An acidic protein surface with exposed hydrophobic side chains poses two problems at once: a binder must cover the nonpolar atoms while leaving the neighbouring carboxylates paired or hydrated. The site considered here, on a Streptococcus acyl carrier protein, spreads this mixture across helices and loops. The binder is an antibody Fv. All structures and binding outcomes below come from computation, and none is an experimental measurement.

Target sequence: MTRQAIFEKVVAIAAEYLEEGVVLTEESSVQDGFADSVQLMEFIISLEDAFGIEISDDAVDQFSNLGSVVDYIEANIS

Starting design, the initial baseline: VH: QVQLVQSGSELKKPGASVKVSCKASEYTFTYSRMNWVKQAPGQGFEWMGWISTNTGKPTYAQGFTGRFVFSLDTSVSTAYLQISSLKAEDTATYYCANSKLFLPVYWGQGTTVTVSS VL: DVVMTQTPPSLPVNPGEPASISCRSSQSLELFPSRTFLHWYLQKPGQSPQLLIYKLSKRASGVPDRFSGSGSGTDFTLKISWVEAEDVGVYFCSQSLGIPTTFGGGTKLEIK

The predicted pose of the binder on its target:
Amino acid sequence: MTRQAIFEKVVAIAAEYLEEGVVLTEESSVQDGFADSVQLMEFIISLEDAFGIEISDDAVDQFSNLGSVVDYIEANIS
Amino acid sequence: QVQLVQSGSELKKPGASVKVSCKASEYTFTYSRMNWVKQAPGQGFEWMGWISTNTGKPTYAQGFTGRFVFSLDTSVSTAYLQISSLKAEDTATYYCANSKLFLPVYWGQGTTVTVSS
Amino acid sequence: DVVMTQTPPSLPVNPGEPASISCRSSQSLELFPSRTFLHWYLQKPGQSPQLLIYKLSKRASGVPDRFSGSGSGTDFTLKISWVEAEDVGVYFCSQSLGIPTTFGGGTKLEIK
């Protein structure tokens, strides 16, 4: 799966939590997309299901922008 | 390490305004939220809300949606809290606190605003 | 809003003795699997708060291992296995599960 394809799938999942009209890039802040910790964890679980991976609590703590999320997924897809 | 340096303490009369600044000393000002937290004398903490350091969009806690305005100047890595129409009940120490995700990690030294006649 | 209830309000201890501070939340702070959004801060005299323990039991950078956090659901405990003079101050629990972020009323730790 290409990095671009990973990014597009991440964006599709993230868009469910965002205000309409928000344009997402790899520089988009992870924490700005979510109202609280519950919503963030729902996003993380959706990513795990969509890519068939596990995302550790320590990995979540290191996410800053969507690029860092895509980097993690790319490194963890077999 | 993020360091947050706040503007000096202020003595104000009721009805006046105050603008507290909170300057980040490191250039990693983005990808965070700057919280404002009130501590009235001898009391615990009351979260006032935050502002996104990426978008500048504020979120206010209930009770802080009127006279309180959060803003940013990203060119100098500074967040601001403005309080208008000051009341005696606004007497408190105000902290800025930088969040990682939803967790305030780094706190400014506090700015004491005293409102008296 | 999640209400955080902290006991005791004041805790005098001798140096070298253990200390224990309780915090209760009005709703569970756990999310599956095993994420707990409960944190502890220390406000030393004349200082701003510093993060001590986050996500239940994780020590912040530079925090001695004599500090430990535990608990589950709605009941949480901060333990100091032996108290030193530098530990004086007010301890606050806090939750980051929901908005608004809320804090316990504080526990003032004093040296007898």
């Amino acid at each position: 799966m290409t990095r671009q394809a990973i990014f597009e799938k991440v964006v599709a999942i993230a868009a469910e939590y965002l205000e309409e009209g928000v344009v997402l890039t790899e520089e988009s802040s992870v924490q700005d997309g979510f109202a609280d910790s519950v919503q963030l964890m729902e996003f993380i679980i959706s990513l795990e299901d969509a890519f068939g991976i596990e995302i550790s609590d320590d990995a979540v703590d290191q996410f800053s922008n969507l690029g860092s999320v895509v980097d993690y997924i790319e490194a963890n897809i077999s | 390490q993020v360091q947050l340096v706040q503007s000096g303490s202020e003595l104000k009369k009721p009805g006046a305004s105050v603008k507290v600044s909170c300057k980040a000393s490191e250039y990693t000002f983005t990808y965070s939220r700057m919280n404002w937290v009130k501590q009235a004398p001898g009391q615990g903490f009351e979260w006032m809300g935050w502002i996104s350091t990426n978008t500048g969009k504020p979120t206010y806690a209930q009770g802080f949606t009127g006279r309180f305005v959060f803003s940013l100047d990203t060119s100098v890595s500074t967040a601001y809290l403005q309080i208008s129409s000051l009341k005696a009940e606004d007497t408190a120490t105000y902290y800025c606190a930088n969040s990682k995700l939803f967790l305030p990690v780094y706190w400014g030294q506090g700015t004491t605003v005293t409102v008296s006649s | 809003d999640v209400v955080m209830t902290q006991t005791p309000p004041s805790l005098p201890v001798n140096p070298g003795e253990p200390a224990s501070i309780s915090c209760r939340s009005s709703q569970s702070l756990e999310l599956f699997p095993s994420r707990t959004f409960l944190h502890w801060y220390l406000q030393k005299p004349g200082q701003s708060p510093q993060l001590l323990i986050y996500k239940l039991s994780k020590r912040a950078s530079g925090v001695p291992d004599r500090f430990s956090g535990s608990g589950s659901g709605t009941d949480f405990t901060l333990k100091i296995s032996w108290v030193e003079a530098e530990d004086v101050g007010v301890y606050f629990c806090s939750q980051s599960l929901g908005i608004p972020t809320t804090f316990g009323g504080g526990t003032k730790l004093e040296i007898k």

Numbering is sequential along each chain. Binder residues are marked heavy or light, and unmarked residues belong to the target.

The first candidate combines heavy p.Asn54Ser/p.Ser99Tyr with light p.Phe37His/p.Ser96Lys. Both original heavy residues graze the target, while light Phe37 packs against Ser37 and light Ser96 makes a backbone hydrogen bond to it. Binding is predicted to weaken greatly. No reliable complex emerges, so the responsible substitution cannot be identified.

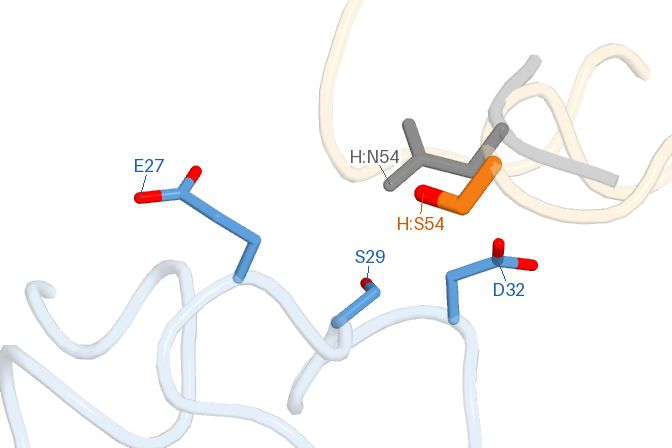
Heavy p.Asn54Ser near Glu27, Ser29 and Asp32, with the old side chain gray, the new one orange and target residues blue. The close-ups each come from a single predicted structure, whose polar contacts are dashed; the text counts only contacts that most of the models share.

Heavy p.Tyr31Phe/p.Ser32Thr comes with light p.Arg35Tyr/p.Tyr54Phe. Heavy Tyr31 hydrogen-bonds to Glu27, Gln31 and Asn65, and light Arg35 lies on Met41 and pairs with Asp57; the other two are peripheral. This candidate scores below the baseline. Light Tyr35 packs on Met41 and Asp57, but heavy Phe31 makes no lasting contact, perhaps because a ring without its hydroxyl suits this polar loop poorly.

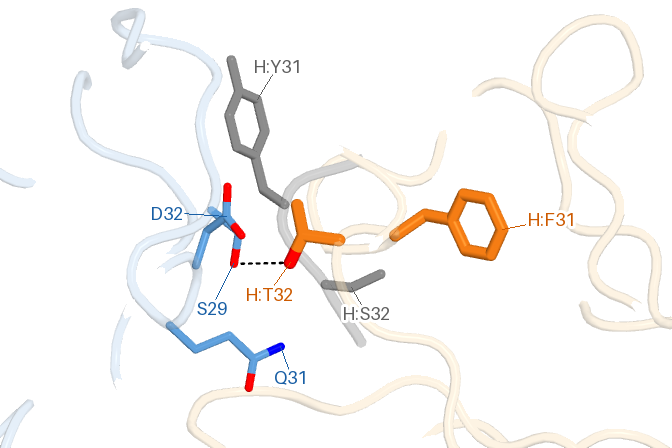
Heavy p.Tyr31Phe/p.Ser32Thr near Ser29, Gln31 and Asp32, with the old binder superimposed on the new pose.

Heavy p.Ser52Arg replaces a hydrogen-bond partner of Asp32, and light p.Arg35Phe replaces the salt bridge to Asp57. The pair is predicted to diminish binding. Heavy Arg52 reaches Glu19 instead, light Phe35 rests on Met41 and Asp57, and heavy Tyr31 releases Glu27. The long arginine may fit badly where serine sat close to the loop.

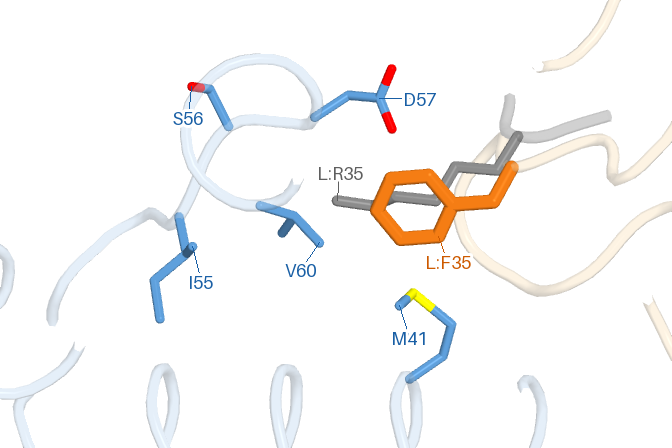
Light p.Arg35Phe beside Met41, Asp57 and Val60.

Heavy p.Tyr31Asp/p.Phe102Tyr is joined by light p.Leu31Thr/p.Ile99Pro. Besides heavy Tyr31, this alters heavy Phe102, which lies along Phe34 to Ser37 and on Leu40; light Leu31, which covers Val38 and Met41; and light Ile99, which brushes Ala35. The candidate is predicted to bind far more weakly. Its placement is uncertain, though adding polarity at hydrophobic contacts is a plausible cost.

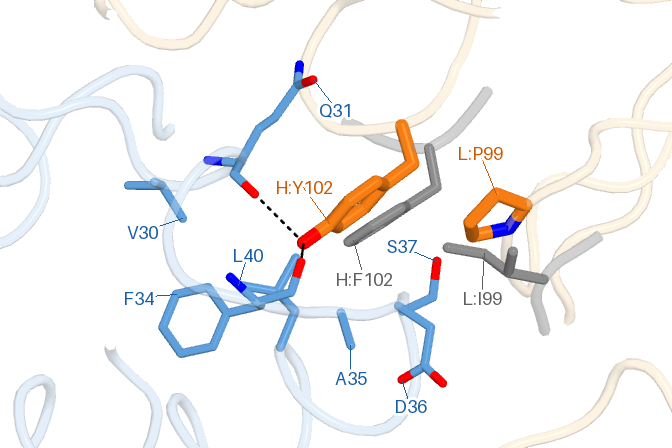
Heavy p.Phe102Tyr and light p.Ile99Pro around Phe34, Ala35, Ser37 and Leu40.

In heavy p.Tyr31His/p.Ser32Val/p.Arg33Lys with light p.Lys55Leu, two basic residues change alongside the tyrosine and its neighbour. Heavy Arg33 hydrogen-bonds to the backbone of Gln31 and Phe34, and light Lys55 bridges Asp57 and Asp61. Predicted binding weakens. Heavy Lys33 shifts toward Asp32, heavy His31 makes a backbone hydrogen bond to Ser29, and light Leu55 merely packs on Asp57. Leaving those aspartates without their lysine probably contributes.

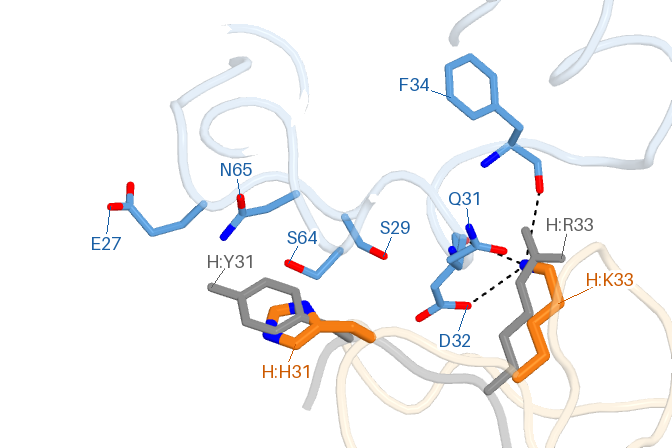
Heavy p.Tyr31His/p.Arg33Lys with Ser29, Gln31, Asp32 and Phe34.

Heavy p.Tyr31Phe returns with light p.Leu97Phe, where the leucine touches Val38 and bonds backbone to backbone with Ser37. The result scores far below the baseline. With no dependable model of the complex, contacts cannot explain the size of the loss.

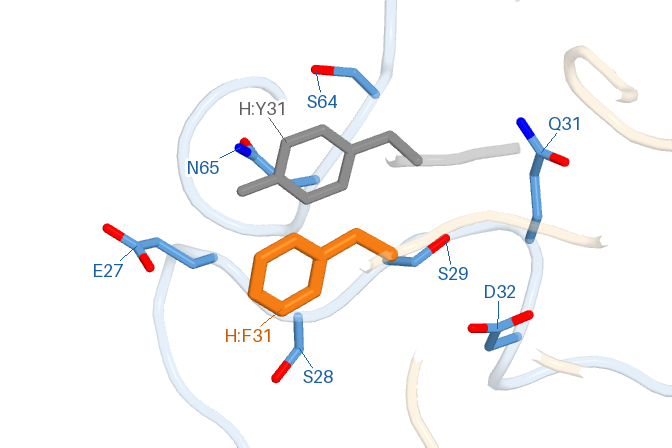
Heavy p.Tyr31Phe near Glu27, Ser29, Ser64 and Asn65.

Light p.Arg35Ser/p.Gly98Leu shortens the partner of Met41 and Asp57 and adds a side chain where glycine skims Asp36. Predicted binding is essentially unchanged, and the baseline stays. Light Ser35 hydrogen-bonds to Asp57, light Leu98 packs on Asp36, and heavy Tyr31 loses its hydrogen bonds. Neither those bonds nor the arginine's salt bridge appears indispensable, although new packing may compensate.

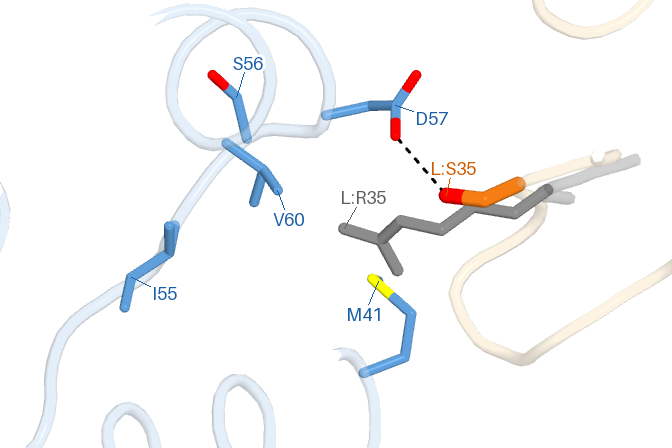
Light p.Arg35Ser near Met41 and Asp57.

Heavy p.Leu101Ile and light p.Leu31Gly alter two leucines, the former on Leu40 with a backbone hydrogen bond to Gln31, the latter on Val38 and Met41. They are predicted to diminish binding sharply. No trustworthy pose results; glycine presumably uncovers the hydrophobic patch, and isoleucine's branching near the backbone may fit poorly.

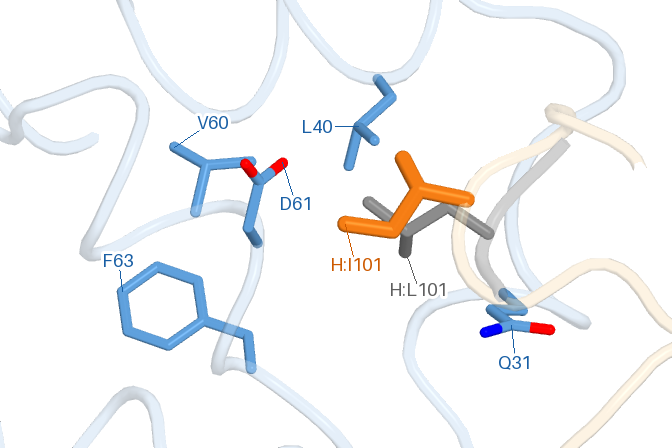
Heavy p.Leu101Ile among Gln31, Leu40, Val60 and Phe63.

Heavy p.Tyr31Ile/p.Thr55Asp/p.Leu101Ile with light p.Gly98Trp revisits the tyrosine and the leucine on Leu40, and changes residues that skim Asp32 and Asp36, respectively heavy Thr55 and light Gly98. Much weaker binding is predicted. The geometry is unresolved, but heavy Ile101 is again a suspect, as is an aspartate placed near Asp32.

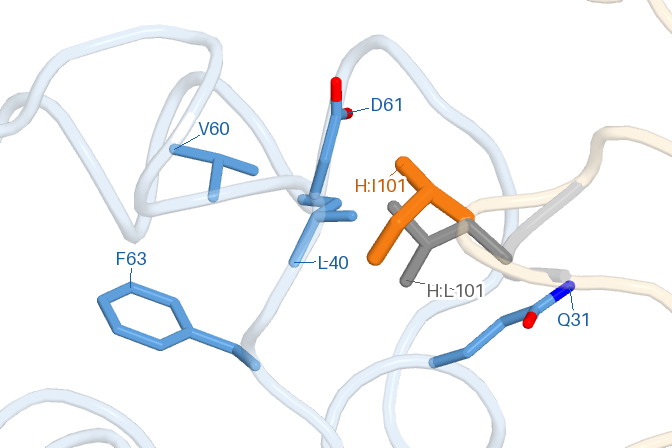
Heavy p.Leu101Ile with Leu40, Val60 and Asp61.

Heavy p.Arg33Ile/p.Thr55Asn/p.Ser99Phe/p.Lys100Asn replaces the arginine holding the Gln31 and Phe34 backbone, two marginal residues, and a lysine resting on Asp61. This set is predicted to weaken binding severely and yields no convincing complex. Isoleucine has no side-chain hydrogen-bond donor, and losing positive charge likely hurts against so acidic a surface.

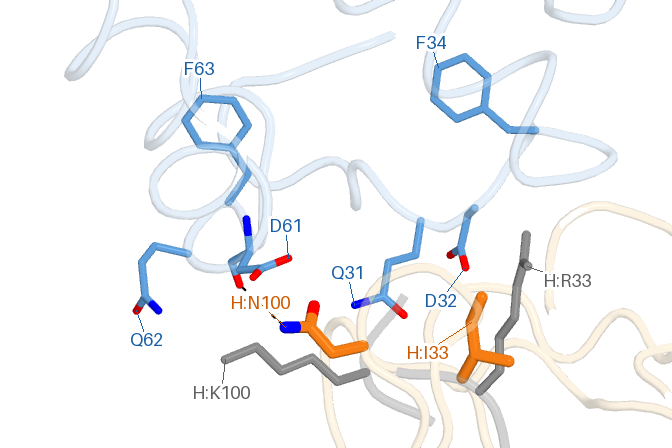
Heavy p.Arg33Ile/p.Lys100Asn near Gln31, Phe34 and Asp61.

Light p.Tyr54Trp/p.Leu97Tyr enlarges a framework residue at the fringe of Asp61 and the leucine that meets Ser37 and Val38. It scores level with the baseline and is not retained. Light Trp54 now packs on Asp61 while light Tyr97 only grazes the target, so gain and loss may cancel.

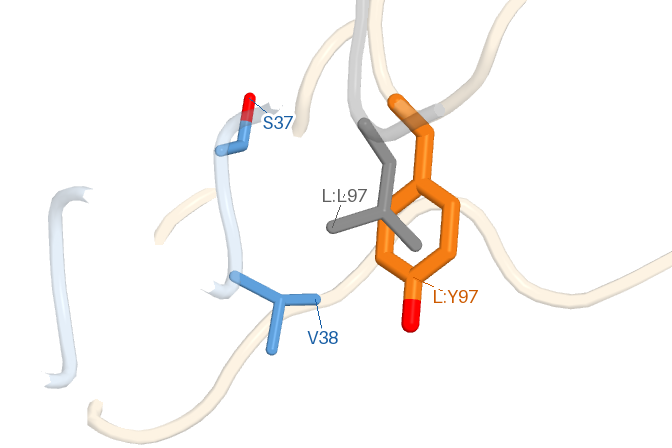
Light p.Leu97Tyr beside Ser37 and Val38.

Heavy p.Ser52Arg accompanies light p.Leu31Tyr/p.Lys55Asn/p.Ser96Leu. The original residues engage, in order, Asp32, the Val38 and Met41 patch, Asp57 and Asp61, and Ser37. The score falls far below the baseline's. No pose can be trusted, though crowding and the lost lysine charge are both possible causes.

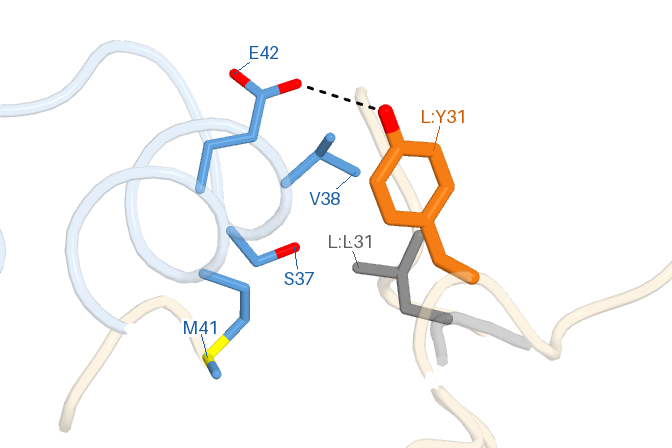
Light p.Leu31Tyr near Ser37, Val38, Met41 and Glu42.

Heavy p.Thr30Lys/p.Tyr31Gly changes a threonine with no stable contact and removes the ring that lies against Ser29, Ser64 and Asn65. The pair is predicted to boost binding and becomes the baseline. Neither new residue makes appreciable contact, but heavy Arg33 moves from the Gln31 backbone to that of Asp32, and heavy Asn54 hydrogen-bonds to Ser29. Glycine may let the loops settle together, or lysine may add distant electrostatic attraction.

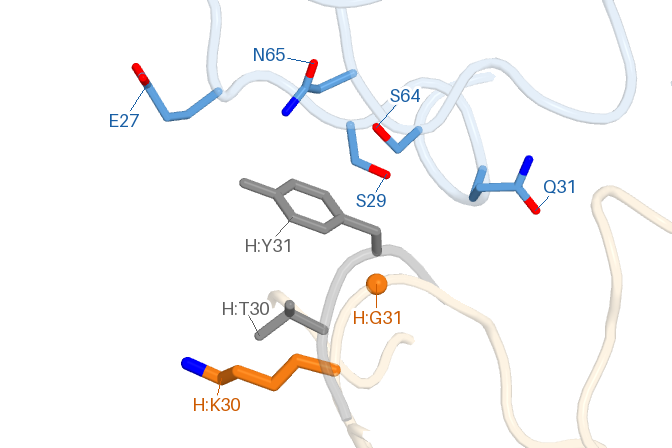
Heavy p.Thr30Lys/p.Tyr31Gly near Glu27, Ser29, Gln31 and Asn65.

Heavy p.Leu101Trp enlarges the leucine, now lying on Gln31, Leu40 and Val60, while light p.Pro33Arg replaces a proline clear of the target. This candidate is predicted to bind more tightly, and both substitutions carry forward. Heavy Trp101 extends the packing to Val30 and Phe34 and hydrogen-bonds to the Val60 backbone; light Arg33 forms a salt bridge with Glu48. The indole seems to suit a hydrophobic hollow with a polar rim, though the arginine may share the credit.

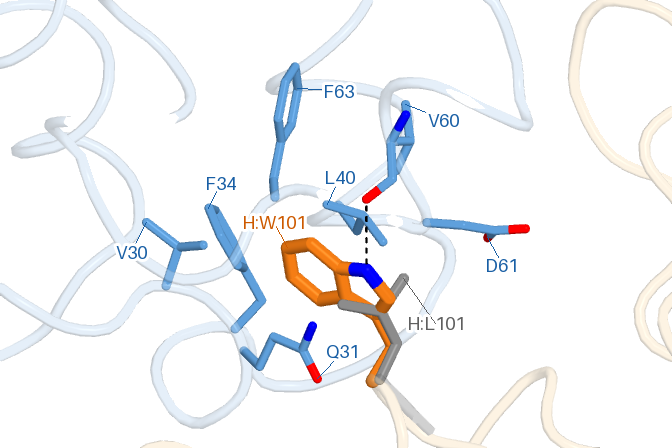
Heavy p.Leu101Trp among Val30, Phe34, Leu40 and Val60.

Heavy p.Ser32Lys, at the edge of Gln31 and Asp32, comes with light p.Leu31Ile/p.Arg33Trp/p.Phe37Val. Light Leu31 and light Phe37 share Ser37 and Met41, the leucine also covering Val38, and light Arg33 pairs with Glu48. The combination scores below the baseline. Light Ile31 loses Val38, light Val37 loses Met41 and light Trp33 finds no partner, so thinner packing and the broken salt bridge are likely causes.

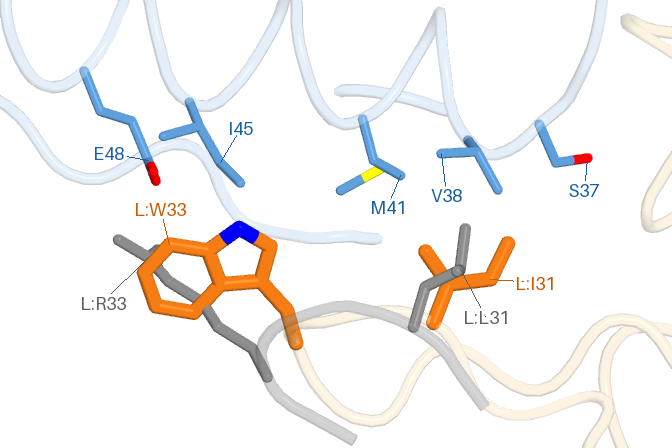
Light p.Leu31Ile/p.Arg33Trp beside Val38, Met41 and Glu48.

Heavy p.Phe29Ser, which has no target contact, joins light p.Phe32His/p.Arg35Trp/p.Ser96Asp. Light Phe32 rests on Met41, Glu42 and Ile45, light Arg35 engages Met41, Ile55 and Asp57, and light Ser96 bonds to Ser37. Together they are predicted to strengthen binding, and all are kept. Light His32 still covers Met41 and Ile45 and adds a hydrogen bond to Glu48, light Trp35 spans Met41, Ser56, Asp57 and Val60, and light Asp96 preserves the backbone bond. Broader packing and the new polar contact probably help, but no substitution is isolated.

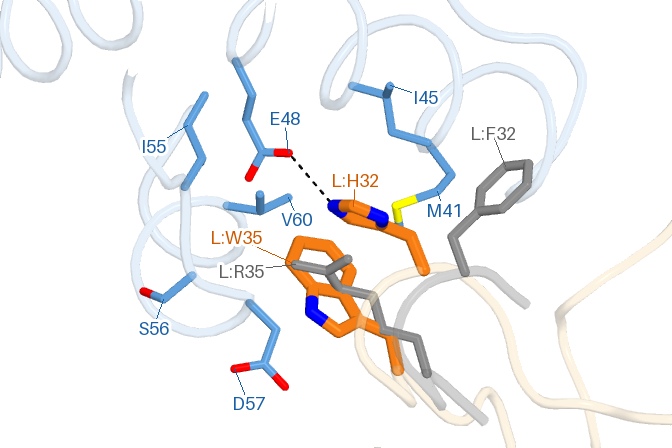
Light p.Phe32His/p.Arg35Trp with Met41, Ile45, Glu48, Asp57 and Val60.

This design is the best overall, scoring far above the start with a confidently modelled interface. It carries heavy p.Phe29Ser/p.Thr30Lys/p.Tyr31Gly/p.Leu101Trp and light p.Phe32His/p.Pro33Arg/p.Arg35Trp/p.Ser96Asp.

Final sequence: VH: QVQLVQSGSELKKPGASVKVSCKASEYTSKGSRMNWVKQAPGQGFEWMGWISTNTGKPTYAQGFTGRFVFSLDTSVSTAYLQISSLKAEDTATYYCANSKWFLPVYWGQGTTVTVSS VL: DVVMTQTPPSLPVNPGEPASISCRSSQSLELHRSWTFLHWYLQKPGQSPQLLIYKLSKRASGVPDRFSGSGSGTDFTLKISWVEAEDVGVYFCSQDLGIPTTFGGGTKLEIK

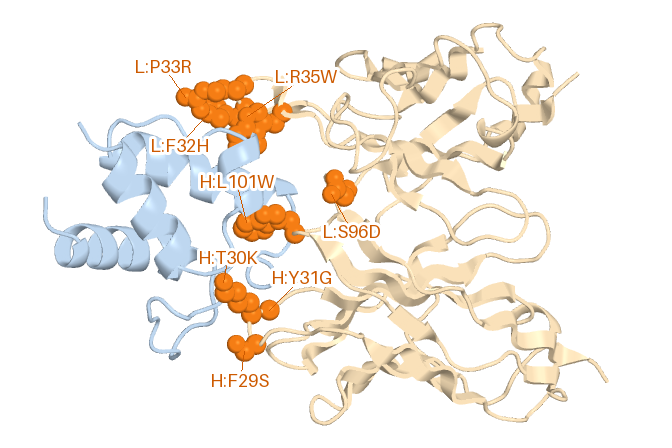
The final complex, with the target pale blue, the binder pale orange and side chains that differ from the start as orange spheres.

The predictions favor broad hydrophobic cover bordered by cations and hydrogen-bond donors. Heavy Trp101 and heavy Phe102 supply aromatic surface over Phe34 and Leu40, while light Leu31, light His32, light Trp35 and light Phe37 surround Met41. Around them, light Arg33 meets Glu48 and Glu54, and light Lys55 and light Lys58 meet Asp57, Asp58 and Asp61. The loop from Ser29 to Phe34 appears to suit heavy Arg33 flanked by small residues, heavy Gly31 and heavy Ser52, and light positions 96 and 97 hold Ser37 through backbone bonds.

The same predictions argue against replacing light Leu31, light Lys55 or heavy Arg33, and against isoleucine at heavy 101, arginine at heavy 52, or lysine or leucine at light 96. Each warning rests on combined substitutions, so it identifies a risk without establishing a single cause.